Designing a nanobody against a dienelactone hydrolase domain

How can one binder satisfy a surface that is part oily and part polar? The target, a dienelactone hydrolase domain-containing protein from the Terrabacteria group, offers hydrophobic side chains to bury, next to loops whose polar groups need hydrogen-bond partners if they lose their water. All structures and outcomes here come from computation, and real binding may differ.

Target sequence: MQHTAKVAVMGYCMGGALTVLAAVHVSELDAAVCWYGVPPEAAGDTSTIAIPFQGHFALNDAFFPIDQADALEAKLEAGNVTYECYRYEAQHAFGNENNDIYDPVATQQAWERSLAFLSTHLLANPTANP

Starting nanobody: QVKLEESGGGSVQTGGSLRLTCAASGRTDDIKFMGWFRQAPGKEREFVSGIILLFDITGYADSVKGRFTISRDNAKNTVDLQMNSLKPEDTAIYYCAADEEDDYYESEDDYAYWGQGTQVTVSS

Modelled complex:
């Protein structure tokens, strides 16, 4: 079995917003996972994303209001992107365990979904048996 | 080293407006976030508004949304908070804060640099 390296990008907050833009602009990527970040629409047309995309968004986000995630999902749908978008009853940066706003339940669920998603889309030719 | 200086505080009547300015100086190239917190007497410091500098992405606490507007001037390394429709509940010391990390915005624990604060007083 020949191994072909696959590459994903994953990011949180502003890193999440940049992850979405990487999915638009970087043709070498095979999958993207975004946590609670949405870039400005002018920075890229997310309907052109050609890789599997997974998003995790906070319903009570002061920086990325949920209607921005709704608009992003609508663009993904219009582009027939392979995607999953999940919404959590949580605040921005809910995955940061060093912060009072950390939400362990939402974080555990988002993390499990992230790992399952990456397993599905990066392991077409599995190279490791962890 | 980053130094933050607030200006623009003062006293106004209910319904009035004030504009706060935070000027950043020193090694500012790595600052990714700037924001405003406030502390009323006897209360915990709370998030008011913040701006993510890469794309000027703004955030607001629910209590100020629609009344306050945060903006930035890249050329001057300043962040302004325009405060309209002020209420007595907005009376507090307002602090400018900044950080070099990109994961933290609403918690005061997320900010490495703080100004000395400027008093805003809103009378009935």
């Amino acid at each position: 079995m020949q191994h072909t390296a696959k590459v994903a990008v994953m990011g949180y907050c502003m890193g999440g917003a940049l992850t979405v833009l990487a999915a638009v602009h970087v043709s070498e990527l095979d999958a993207a996972v975004c946590w609670y970040g949405v870039p400005p629409e002018a920075a890229g047309d997310t309907s052109t994303i050609a890789i599997p995309f997974q998003g995790h968004f906070a319903l009570n986000d002061a920086f990325f209001p949920i209607d921005q995630a709704d608009a992003l999902e609508a663009k993904l749908e219009a582009g027939n992107v392979t995607y999953e978008c999940y919404r959590y009853e949580a605040q921005h940066a809910f995955g940061n365990e060093n912060n009072d706003i950390y939400d362990p339940v939402a974080t555990q669920q988002a993390w499990e979904r992230s790992l399952a998603f990456l397993s599905t889309h990066l392991l077409a030719n599995p190279t490791a048996n962890p | 080293q980053v130094k933050l200086e607030e200006s623009g505080g003062g006293s106004v009547q209910t319904g009035g407006s004030l504009r706060l300015t935070c000027a950043a100086s020193g090694r500012t190239d790595d600052i990714k976030f700037m924001g405003w917190f406030r502390q009323a007497p006897g209360k915990e410091r709370e998030f008011v508004s913040g701006i993510i500098l890469l794309f000027d992405i703004t955030g607001y606490a629910d209590s100020v949304k629609g009344r306050f507007t945060i903006s930035r001037d890249n050329a001057k390394n300043t962040v302004d908070l325009q405060m309209n429709s002020l209420k007595p509940e907005d009376t507090a010391i307002y602090y400018c804060a900044a950080d070099e990390e990109d994961d933290y915005y609403e918690s005061e624990d997320d900010y490495a640099y703080w100004g000395q604060g400027t008093q805003v007083t809103v009378s009935s």

Numbering is sequential along each chain, with no antibody scheme. At the start, the binder's CDR2 residues I52, L54, F55 and I57 surround target M14, while CDR3 reaches target H92, N96 and N99. All mutations are in the binder, and each mutant is compared with its parent, the best design so far.

1. Q: Give me a call on Y104K with D110R: keep, cut, or indifferent? A: Cut; predicted binding worsens. In the parent, Y104 lies against target N96 and hydrogen-bonds to it, while D110 hydrogen-bonds to target N99. The mutant cannot be placed reliably on the target. Two long, positive side chains may be poor substitutes beside these neutral amides, but their effects cannot be separated.

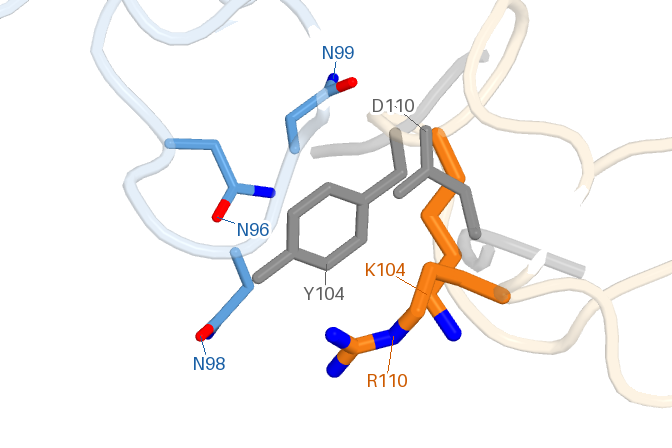
Y104K and D110R near target N96, N98 and N99, with old side chains in gray, new ones in orange and target residues in blue. The close-ups each come from a single predicted structure, whose polar contacts are dashed; the text counts only contacts that most of the models share.

2. Q: Is the Y105W mutant predicted to bind the target more strongly? A: No, it appears to bind more weakly. Binder Y105 nestles among target C13, F63 and H92 and hydrogen-bonds to the backbone of target M14. With tryptophan, no convincing complex emerges. The larger ring probably fits badly, and it lacks tyrosine's hydroxyl.

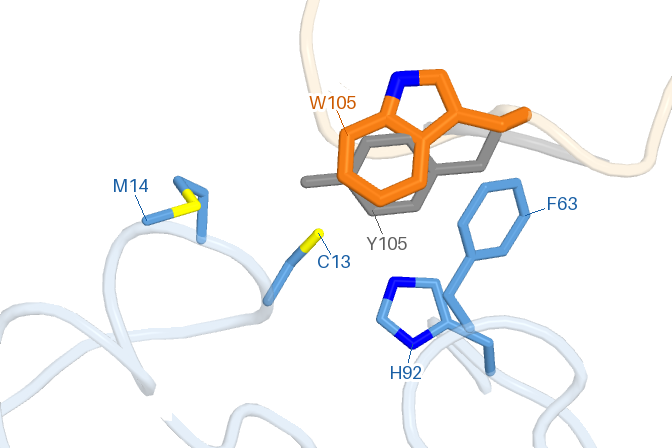
Y105W with target C13, M14, F63 and H92.

3. Q: Do M34V, I52L and E106S together impair binding? A: No, they improve predicted binding, and this mutant becomes the parent. Binder position 34 makes no lasting target contact before or after. L52 keeps isoleucine's contacts with target M14, F63 and F64 and adds C13. S106 gives up glutamate's contacts with target A62, F63 and Q91, but hydrogen-bonds to target N99 through both backbone and side chain. It also removes a negative charge near target D61.

CDR3 rearranges too: binder D103 meets target C13, Y104 shifts from target N96 to F63, and Y105 leaves target C13 and F63. Better packing and less repulsion are both plausible, but no single mutation can take the credit.

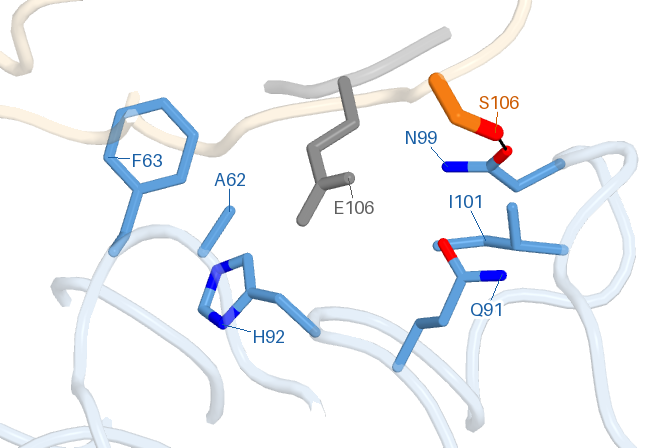
E106S with target A62, F63, Q91, H92, N99 and I101.

4. Q: What is the call on S106T: keep, cut, or indifferent? A: Cut; modelled binding worsens. Serine's hydrogen bonds to target N99 disappear, and threonine only grazes target N99 and I101. The hydroxyl is still there, so the added methyl group probably disturbs the geometry those bonds need.

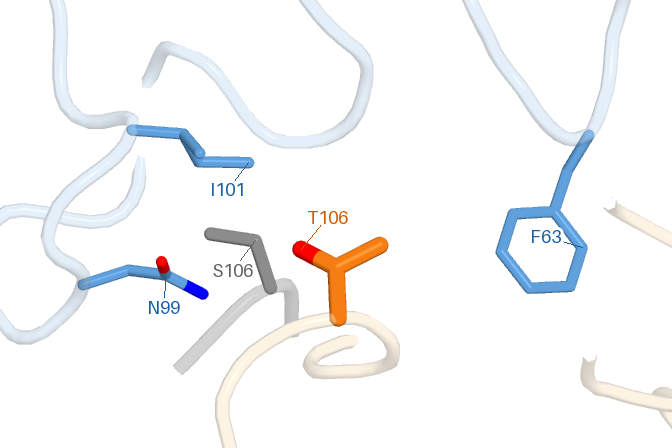
S106T with target F63, N99 and I101.

5. Q: Is the D103R mutant expected to bind more strongly? A: No, it appears to bind more weakly. Binder D103 touches target C13 and hydrogen-bonds to target H92, whereas arginine finds no stable partner. The backbone bond from binder S106 to target N99 also goes, suggesting that the longer, oppositely charged side chain unsettles the loop.

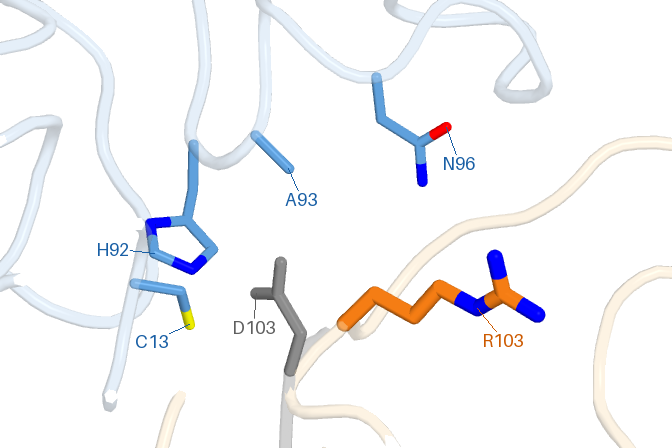
D103R with target C13, H92, A93 and N96.

6. Q: Does I57L with D103E impair binding? A: Yes, predicted binding is severely impaired. In the parent, I57 rests against target F63 and F64, and D103 engages target C13 and H92. The mutant has no dependable placement. Both mutations preserve chemical class while changing branching or length, so shape may be the problem, but this mutant alone cannot show where.

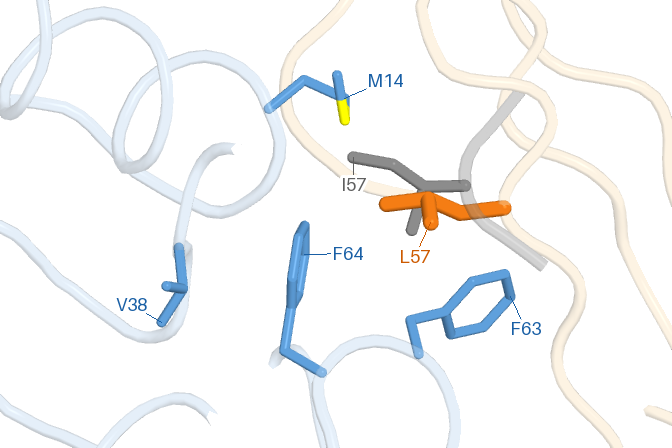
I57L with target M14, V38, F63 and F64.

7. Q: Give me a call on G50Y with D103N: keep, cut, or indifferent? A: Cut; computed binding worsens sharply, and the binder's position becomes uncertain. Binder G50 just brushes target F63, so a tyrosine ring may have no room there. D103N also removes the charge from the group that bonds to target H92. Either could contribute.

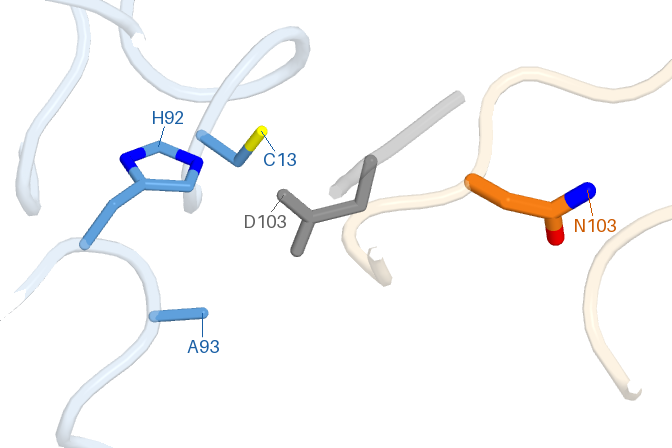
D103N with target C13, H92 and A93.

8. Q: Is the Y104S mutant predicted to bind more strongly? A: No, it appears to bind more weakly. The binder's tyrosine lies against target F63 and H92, while serine only skims target N96 and N99. Binder D102 gains contacts with target C13 and the M14 backbone, and D103 trades target C13 for a backbone bond to N96. S106 loses its backbone bond to target N99. The new contacts apparently cannot make up for the missing ring.

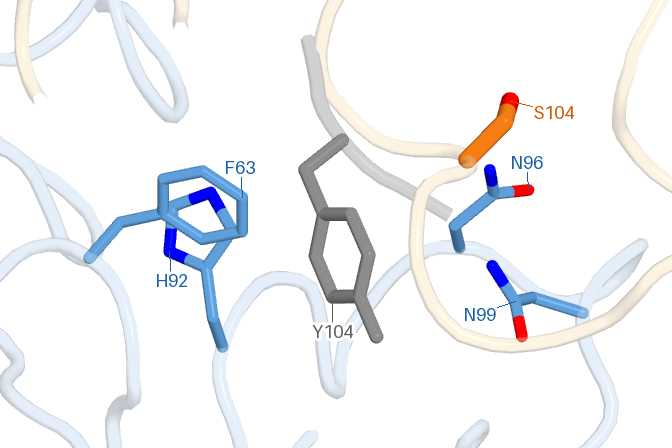
Y104S with target F63, H92, N96 and N99.

9. Q: Does L52A impair binding to the target? A: Yes, modelled binding is greatly impaired. Binder L52 touches target C13, M14, F63 and F64 at once, and with alanine no credible complex is found. A lone methyl group probably leaves a hollow in the middle of this hydrophobic patch.

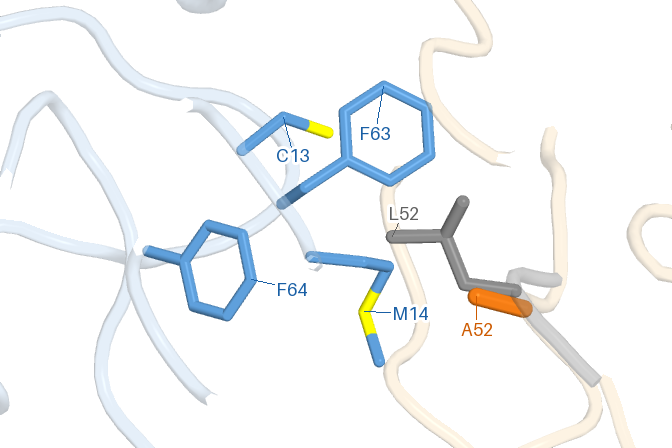
L52A with target C13, M14, F63 and F64.

10. Q: What is the call on G59K: keep, cut, or indifferent? A: Cut; predicted binding falls steeply, with no trustworthy fit to the target. Binder G59 makes only glancing contact with target A62 and F63, but its neighbor Y60 forms a backbone-to-backbone hydrogen bond with target A62. Lysine may obstruct that close approach.

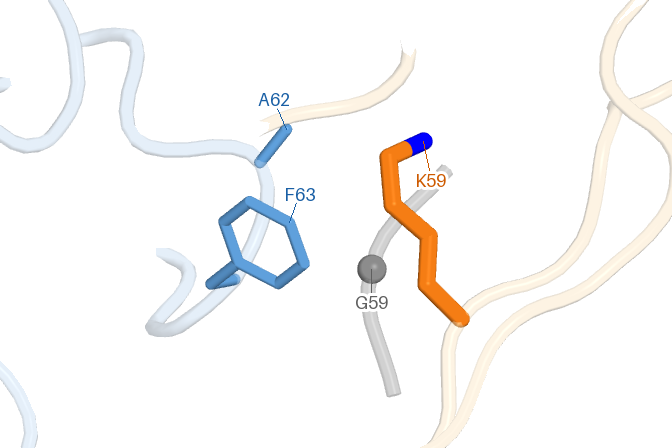
G59K with target A62 and F63.

11. Q: Is the mutant with I57T and D103E expected to bind more strongly? A: Yes, it appears to bind more strongly, and it becomes the parent. Binder T57 retains contact with target F63 and F64. E103 leaves target C13 and H92 to touch A93 and hydrogen-bond to N96.

Mutant 6 also carries D103E, so the gap between the two traces to position 57. Threonine branches at the same carbon as isoleucine and may fit where leucine does not. Which mutation supplies the gain over the previous parent remains open.

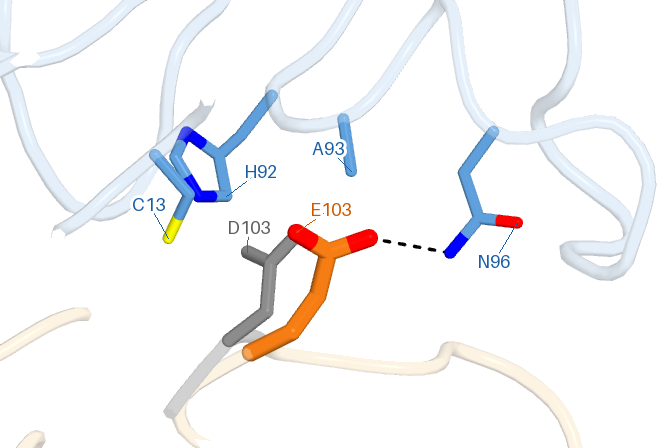
D103E with target C13, H92, A93 and N96.

12. Q: Do T57V, Y104G and Y105W together impair binding? A: Yes, computed binding is heavily impaired. Binder V57 still meets target F63 and F64. Y104 touches target F63, H92 and I101 and makes a backbone bond to N99, whereas glycine merely brushes target C13. Y105 bonds to target N96 and lies along N98 and N99, whereas tryptophan only grazes target F63 and N99. Binder Y60 and S106 also lose their backbone bonds to the target. The lost tyrosines are the likelier cause, though neither is isolated here.

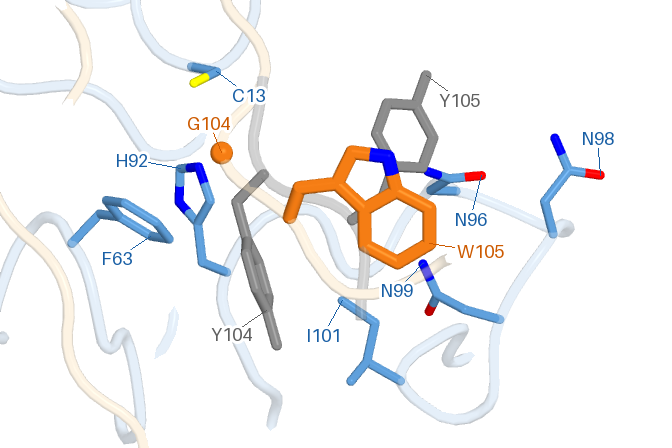
Y105W and Y104G with target C13, F63, H92, N96, N98, N99 and I101.

13. Q: Give me a call on G50F, D102V and Y105S: keep, cut, or indifferent? A: Cut; predicted binding worsens greatly, and no reliable arrangement is found. The mutations put a ring beside target F63, replace the aspartate touching target M14, and remove the tyrosine that meets target N96, N98 and N99. As in mutant 7, crowding at binder position 50 is plausible but unproven.

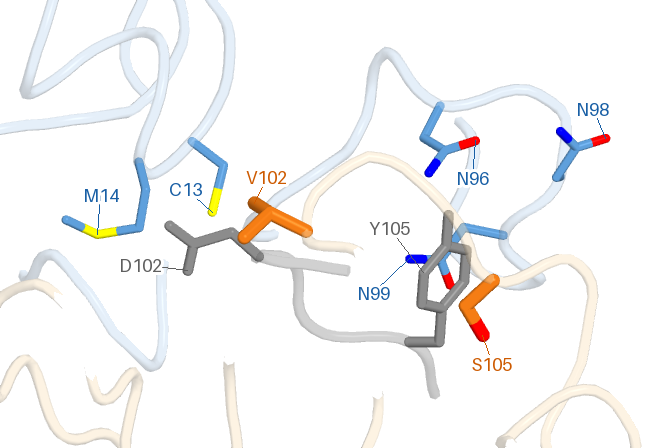
Y105S and D102V laid onto the parent's pose, with target C13, M14, N96, N98 and N99.

14. Q: Is the mutant with L52V and S107A predicted to bind more strongly? A: No, it appears to bind more weakly. Binder V52 keeps target M14 and F63 but loses F64, and A107 loses serine's faint contact with target D100. Binder Y105 returns to target C13, F63 and H92, while E103 loses target N96 and Y104 loses target F63 and its bond to N99. Valine may underfill the patch, as alanine seems to, although S107A could share the blame.

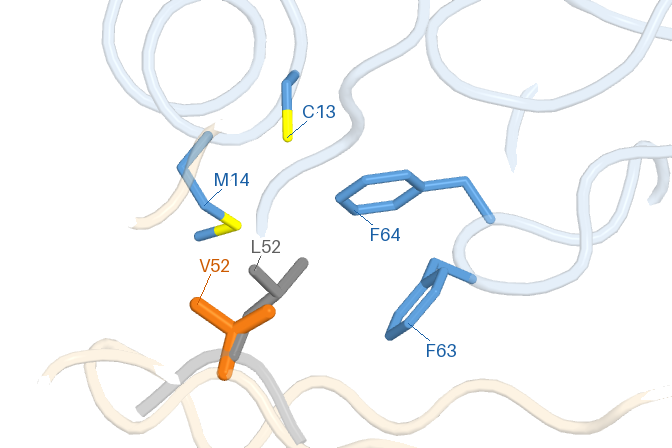
L52V with target C13, M14, F63 and F64.

15. Q: Does L52F impair binding to the target? A: No, it improves modelled binding and is kept. Binder F52 holds target M14 and F63 and exchanges F64 for C13. Binder Y104 loses target I101, and Y105 loses its bond to target N96, so the contacts alone do not explain the gain. A broad ring may fill the space between the sulfur-containing and aromatic side chains better.

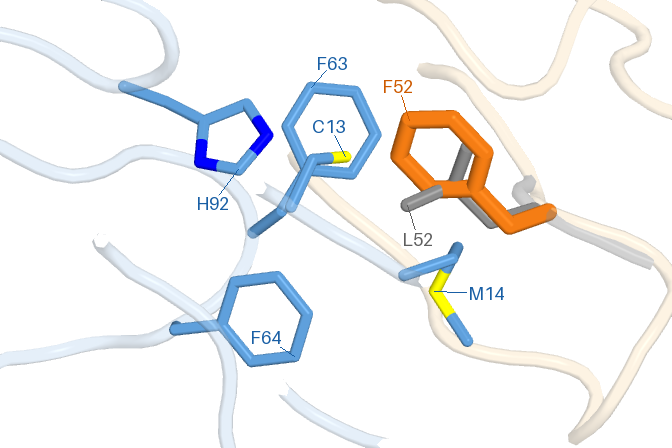
L52F with target C13, M14, F63, F64 and H92.

Mutant 15 is the best design overall, carrying M34V, I52F, I57T, D103E and E106S relative to the start. It is predicted to bind far better than the starting nanobody, with a confidently modelled interface.

Final nanobody: QVKLEESGGGSVQTGGSLRLTCAASGRTDDIKFVGWFRQAPGKEREFVSGIFLLFDTTGYADSVKGRFTISRDNAKNTVDLQMNSLKPEDTAIYYCAADEEDEYYSSEDDYAYWGQGTQVTVSS

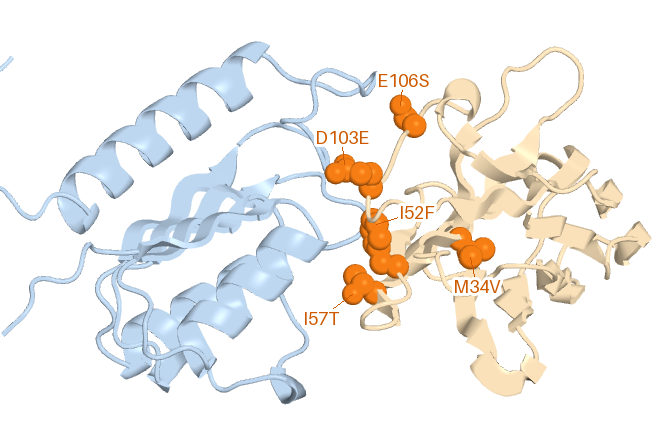
The final complex, with the target in pale blue, the binder in pale orange and side chains that differ from the start as orange spheres.

What does this target want from a binder? The predictions favor a large hydrophobic side chain at binder position 52, with phenylalanine the best tried, against target C13, M14 and F63. Binder L54 and F55 extend the cover over target M14, L18, L21 and P40, while F33 and F47 flank target F63, though none of those four is varied here. At binder position 57, beside target F64, threonine is favored over leucine.

On the polar side, the predictions favor binder Y104 against target F63 and H92, Y105 beside target N99, and a small serine at 106 to hydrogen-bond to that asparagine. Binder position 103 accepts either acid, although E103 is not among the final contacts. Glycines at binder 50 and 59 appear best left alone, near the backbone bond from binder Y60 to target A62, with firmer evidence for 59. The predictions argue against shrinking binder position 52 or 104, and against arginine at 103, tryptophan at 105 and threonine at 106.